# Shaping a minibinder against ArsD

A methionine sits on a helix of ArsD, the arsenical resistance operon trans-acting repressor from Bacillota, offering a flexible, greasy side chain for a partner to gather around. Here that partner is a 63-residue minibinder. Every structure below is computed, and every verdict on binding comes from a prediction rather than a measurement.

The target: MSKVEIYEPAMCCSTGVCGPGVDQELLRVATFLNELEGEGRKIIRYNLSSDPMAFVTNKEVNDIIANEGTEALPITVVDGEVRQKGTYPSNANFAEWAGMTREDIIKMVQKSQNTSSTGGCSCGGSGCC

The starting binder: GDIIEYFLPELDMYLYADAENKRIGKRYKDEEVIKWYPIPEEEAEHIEEVLESFYNIMKLINQ

Predicted structure:
């Protein structure tokens, strides 16, 4: 699979479930990436608040946010190349970069339908924002 | 080694450049412990540029 890294804006929770509202796009991304990780295919997420050094050491990402501001986030880097900015990739894009075959995707979808997700806030035990 | 300390009054924060140990640090004025971030060896040769980039990131976080 390709090396996929998502550089994300400062946020309380990567699942989009923070406070009274739900960010449906963040929930989609967190859910699908969790399913990919269950298949042994990890996509890396960097948060501006918790992972500032990732933003410093990737010069292309750093230059983008210096010139365009945090509005350019999220930025998706695939094998060291910026492939998308300003919006999250589709699940189809994630599956392709993860090296998923059609059969792999069908199997993963069937497995997720048979299990309850424990998804929600993923900030850990020290509390969400 | 020689650690360069930098005070940023707009953020009430200290920054540290430790080229010998290839790391940069931050500490808010009211904190006692420096949080250290290791940097790649190739970046340590221009640690001032790394520190400037880190400062700009810290400003974005605190807006």
């Amino acid at each position: 699979m390709s090396k996929v890294e998502i550089y994300e804006p400062a946020m309380c929770c990567s699942t989009g479930v923070c406070g009274p509202g739900v960010d449906q796009e963040l929930l989609r991304v967190a859910t699908f990436l969790n399913e990919l990780e269950g298949e042994g295919r990890k996509i890396i997420r960097y948060n501006l608040s918790s992972d500032p050094m990732a933003f410093v050491t990737n010069k292309e990402v750093n230059d983008i946010i210096a010139n365009e501001g945090t509005e350019a986030l999220p930025i998706t880097v695939v094998d060291g190349e910026v492939r998308q900015k300003g919006t999250y990739p589709s699940n189809a894009n994630f599956a392709e970069w993860a090296g998923m075959t059609r059969e792999d995707i069908i199997k993963m979808v069937q497995k997720s339908q048979n299990t309850s997700s424990t998804g929600g806030c993923s900030c850990g035990g020290s509390g969400c924002c | 080694g020689d650690i360069i300390e930098y005070f940023l009054p707009e953020l009430d924060m200290y920054l540290y450049a430790d080229a010998e140990n290839k790391r940069i640090g931050k500490r808010y004025k009211d904190e006692e412990v420096i949080k250290w971030y290791p940097i790649p060896e190739e970046e340590a040769e221009h640690i001032e540029e790394v520190l400037e980039s880190f400062y700009n990131i810290m400003k974005l976080i605190n807006q």

That methionine is the target's Met53, and at the outset the binder's Ile24, Tyr37, Ile39 and Phe54 all lean on it. The binder's second helix carries Phe54 along with Ile57, Met58, Leu60 and Ile61, which between them reach the target's Leu48, Pro52, Val56, Ile65 and Thr70. In each round, a script changes the best design so far, called the parent.

## 1. Phe54Tyr

The binder's Phe54 rests against the target's Pro52, Met53 and Val56. What does Phe54Tyr do to binding?

Predicted binding is impaired, so the parent stays. The variant cannot be placed on the target with confidence. Tyrosine adds only a hydroxyl, which may be costly to bury among nonpolar side chains.

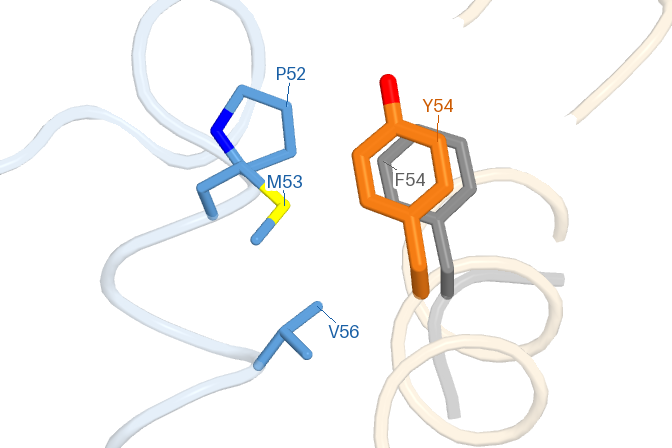
Phe54Tyr beside the target's Pro52, Met53 and Val56, with the old side chain gray, the new one orange and target residues blue. Only one of the repeated predictions is pictured each time, with dashes for its possible hydrogen bonds; only those that persist from model to model count as bonds in the text.

## 2. Glu43Leu and Leu60Val

Glu43, in the binder's first helix, grazes the target's Thr57 and Lys59, while Leu60, in the second, meets the target's Thr70. Would a variant with Glu43Leu and Leu60Val be preferred over the parent?

Yes, it is predicted to bind far better and becomes the parent. Leu43 settles on the target's Thr57, and Val60 touches both Ile65 and Thr70. The binder's Ser53 and Asn56 gain hydrogen bonds to the target's Asn62. Meanwhile, binder Ile39 lets go of target Met53, and binder Phe54 loses Pro52 and Met53. The second helix may be reseating itself, though neither change can be credited alone.

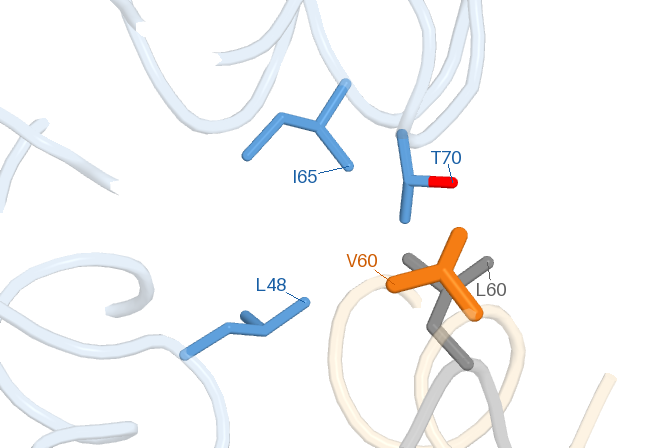
Leu60Val with the target's Leu48, Ile65 and Thr70.

## 3. Phe54Leu and Ile57Met

The binder's Phe54 now touches the target's Val56, and Ile57, a turn along, contacts the target's Leu48, Phe55, Val56 and Ile65. Are Phe54Leu and Ile57Met together predicted to be an improvement?

No, they are a large step backward and are dropped. No reliable bound arrangement emerges. Both replacements are hydrophobic, so shape probably matters here, but either could be responsible.

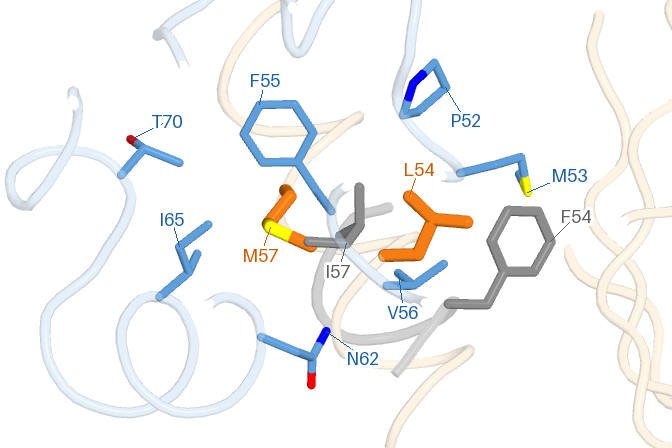
Phe54Leu and Ile57Met amid target residues including Pro52, Met53, Phe55 and Val56.

## 4. Ile61Leu

Near the end of the binder's second helix, Ile61 lies against the target's Leu48. How does binding respond to Ile61Leu?

Modelled binding improves, and the change carries forward. Leu61 touches the same target residue, so the contacts do not explain the gain. Leucine generally suits helices better than isoleucine, which may contribute.

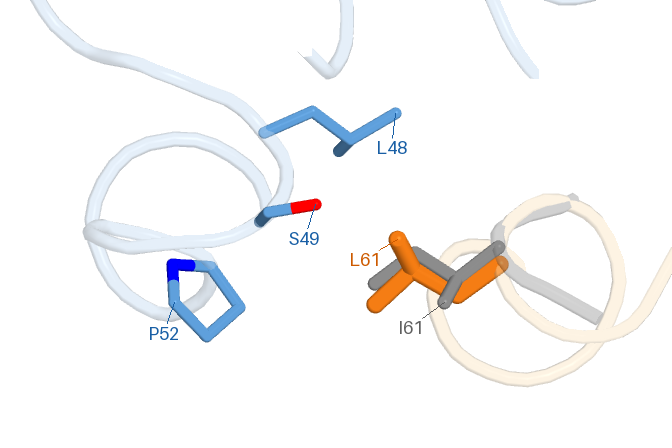
Ile61Leu near the target's Leu48, Ser49 and Pro52.

## 5. Ile24Val

Ile24, on the binder's third strand, touches the target's Met53. Would Ile24Val be the better choice for engaging ArsD?

Yes, it is expected to bind better, making it the new parent. Val24 keeps that contact, the binder's Phe54 regains Met53, and the binder's Glu49 forms a salt bridge with the target's Lys59. Trimming one carbon may let the surfaces settle together more comfortably.

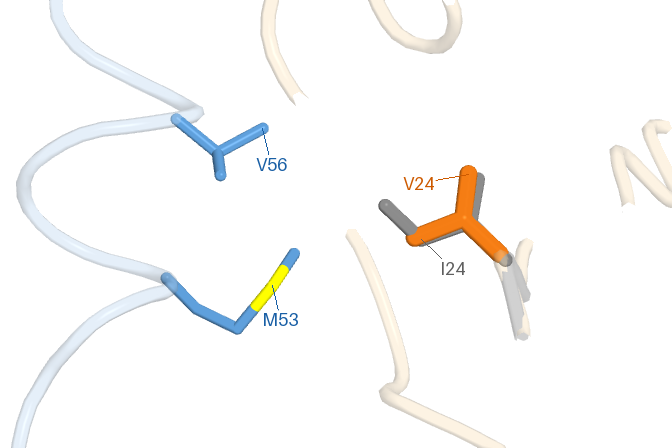
Ile24Val beside the target's Met53 and Val56.

## 6. Pro9Glu

Pro9 sits in a binder loop with no lasting target contact. Is Pro9Glu predicted to improve on the parent?

No, the two are roughly equal, and proline stays. Glu9 finds no steady partner on ArsD either, which probably explains the indifference.

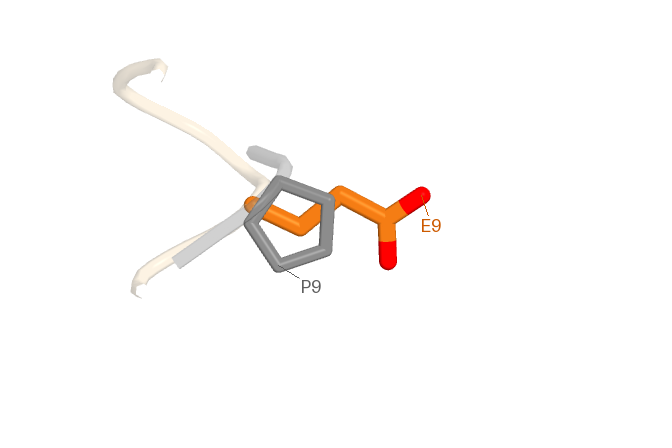
Pro9Glu, with no target residue close enough to draw.

## 7. Ile34Val

Ile34, another binder loop residue, has no consistent contact with ArsD. What is the effect of Ile34Val?

Computed binding is essentially unchanged, so the parent stands. Val34 also stays clear of the target. The salt bridge from binder Glu49 to target Lys59 disappears, suggesting that this pairing is not indispensable.

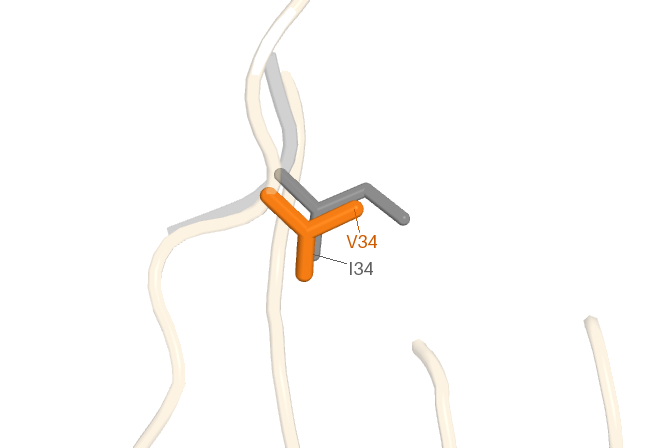
Ile34Val, with no target residue within drawing distance.

## 8. Tyr37Gln

Tyr37, on the binder's fourth strand, leans on the target's Met53. Would Tyr37Gln be favored over the parent?

No, the parent is predicted to bind far better and is kept. Gln37 still reaches Met53, but the binder's Glu49 loses its bridge to the target's Lys59. Aromatic rings pair well with methionine, and a polar amide is probably a poor substitute for that broad face.

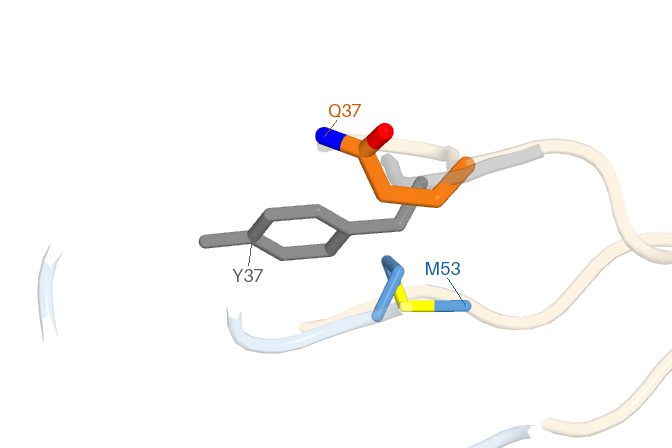
Tyr37Gln next to the target's Met53.

## 9. His46Asn

His46 lies in the loop before the binder's second helix, without a steady hold on the target. Does His46Asn promise an improvement?

No, the prediction is about level, and histidine remains. Asn46 is similarly unengaged, so the interface likely feels little difference.

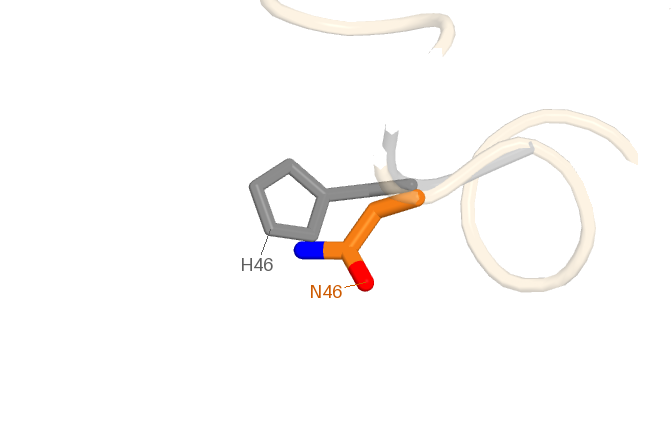
His46Asn, with no target residue near enough to show.

## 10. Phe54Ile

In the current parent, the binder's Phe54 spans the target's Met53 and Val56. How does binding fare with Phe54Ile?

It is severely impaired in the prediction, and the change is discarded. There is no trustworthy placement to inspect. Taken with the tyrosine and leucine variants, this suggests a preference for a flat, wholly nonpolar ring.

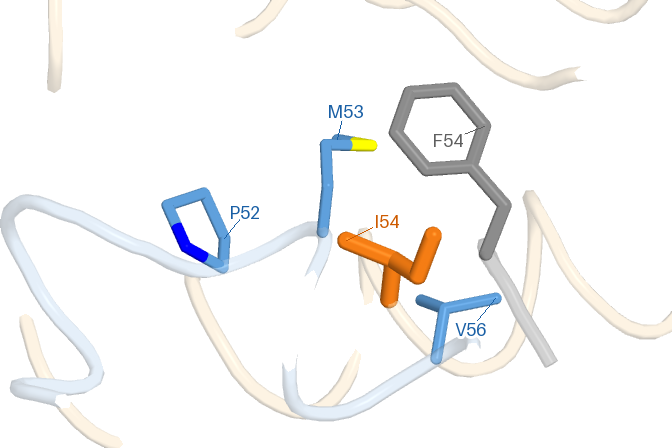
Phe54Ile with the target's Pro52, Met53 and Val56.

## 11. Val60Phe

The binder's Val60 nestles against the target's Ile65 and Thr70. Would Val60Phe be preferred for engaging ArsD?

No, the parent has better modelled binding and stays. Phe60 keeps both contacts and adds the target's Ala66 and Gly69, while the binder's Asn56 loses its contact with Ala66. The ring may crowd its neighbors: touching more residues need not mean fitting better.

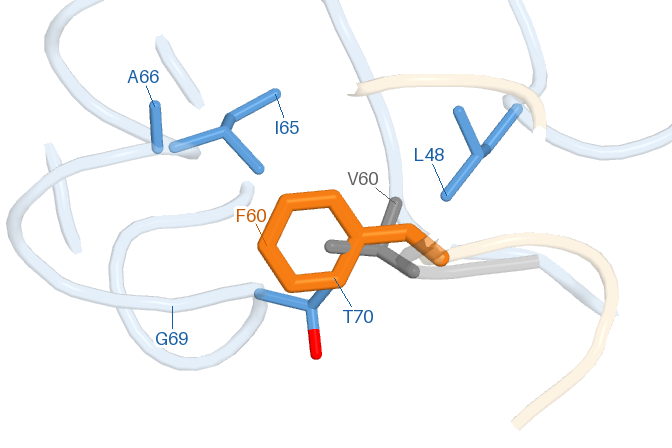
Val60Phe among the target's Leu48, Ile65, Ala66, Gly69 and Thr70.

## 12. Glu49Lys

Glu49, early in the binder's second helix, lies against the target's Lys59 and forms a salt bridge with it. Is Glu49Lys predicted to be an advance?

No, it is a step backward, so glutamate stays. Lys49 makes no persistent target contact. Since round 7 loses the bridge at little cost, repulsion between the two lysines may add to the penalty here.

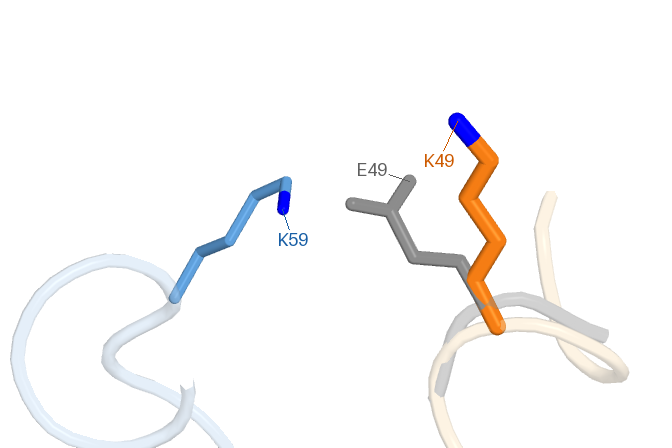
Glu49Lys and the target's Lys59.

## 13. Leu61Tyr

The binder's Leu61 touches the target's Leu48. What happens to binding with Leu61Tyr?

Predicted binding falls sharply, and leucine is retained. Tyr61 reaches the target's Leu48 and Ser49, but binder Glu49 parts from target Lys59, and binder Ser53 no longer sits snugly against target Asn62. A bulky ring at the helix's end may shift contacts along its length.

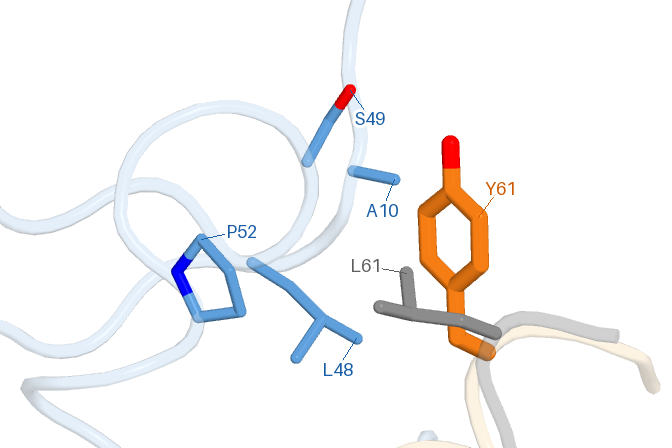
Leu61Tyr near the target's Ala10, Leu48, Ser49 and Pro52.

## 14. Ser53Ile

Midway along the binder's second helix, Ser53 touches the target's Val56 and Asn62, with a backbone hydrogen bond to the latter. Would Ser53Ile be chosen over the parent?

No, the parent is computed to bind far better and remains. The variant's position on ArsD is uncertain. Serine probably allows a close approach that branched isoleucine obstructs.

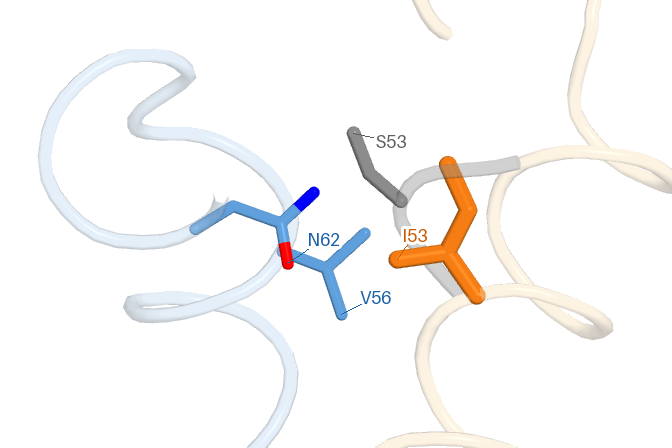
Ser53Ile beside the target's Val56 and Asn62.

## 15. Ser53Asp and Ile57Phe

The binder's Ser53 meets the target's Val56 and Asn62, while its Ile57 now touches the target's Leu48, Pro52, Phe55 and Val56. Are Ser53Asp and Ile57Phe expected to improve on the parent?

No, the pair is a major setback and is left behind. Asp53 only brushes the target's Val56, and Phe57 trades the target's Pro52 for Ile65. Binder Tyr37 and Ile39 pick up target Pro52 and Met53, respectively, but the hydrogen bonds to target Asn62 vanish, as does packing against its Lys59 and Ala66. Added charge, added bulk or both may displace the helix.

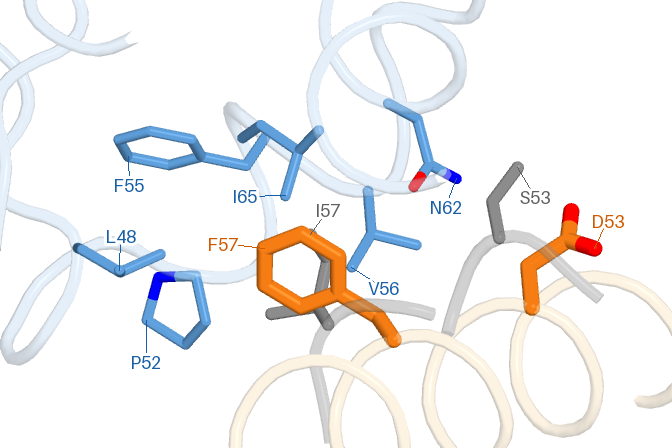
Ser53Asp and Ile57Phe amid target residues including Leu48, Phe55, Val56 and Asn62.

## 16. Leu61Arg

The binder's Leu61 makes a leucine-to-leucine contact with the target's Leu48. What does Leu61Arg mean for binding?

Modelled binding is much weaker, so the parent holds. Arg61 still touches Leu48, and binder Ile57 gains target Asn62, but binder Glu49 no longer rests against target Lys59. A long, charged side chain probably suits this nonpolar spot poorly.

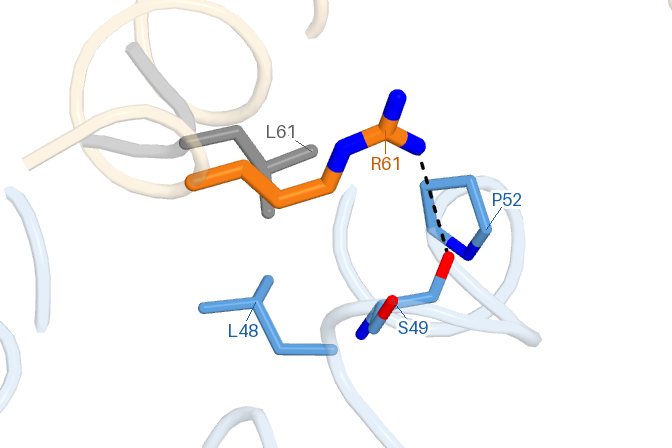
Leu61Arg with the target's Leu48, Ser49 and Pro52.

## What ArsD wants from a binder

The best design comes from round 5. It carries Ile24Val, Glu43Leu, Leu60Val and Ile61Leu, and is predicted to bind far better than the start, with a confidently modelled interface.

Its sequence: GDIIEYFLPELDMYLYADAENKRVGKRYKDEEVIKWYPIPEELAEHIEEVLESFYNIMKVLNQ

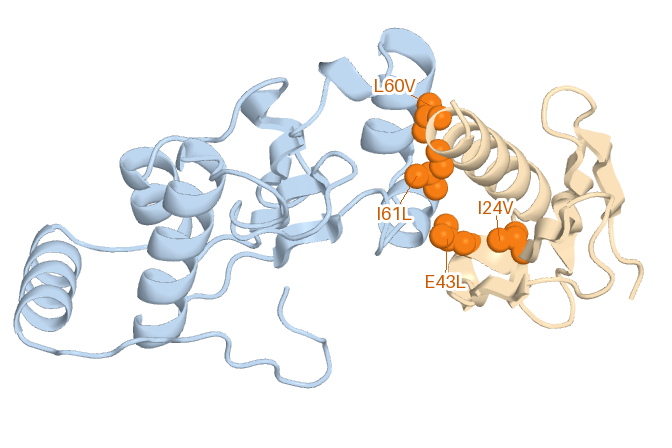
The whole final complex, with the target pale blue, the binder pale orange and side chains that differ from the start as orange spheres.

The predictions favor a closely fitted, largely nonpolar cradle for the target's Met53, built from the binder's compact Val24 and aromatic Tyr37 and Phe54. Giving up either ring is costly, and even an added hydroxyl at binder position 54 is unwelcome.

Along the binder's second helix, they favor a small serine at 53, which joins Asn56 in hydrogen bonding to the target's Asn62. Binder Ile57 covers the target's Leu48, Pro52, Phe55 and Val56, though it is never changed alone. Valine at binder position 60 suits the target's Ile65 and Thr70, but shares its credit with binder Leu43, which rests on target Thr57. Against the target's Leu48, leucine is the best residue tried at binder position 61, and opposite the target's Lys59, glutamate is preferred to lysine at binder position 49.

The changes tried at binder loop positions 9, 34 and 46 matter little. What the predictions discourage is extra bulk at binder positions 53, 60 and 61, positive charge at 49 and 61, and loss of the aromatic rings around the target's methionine.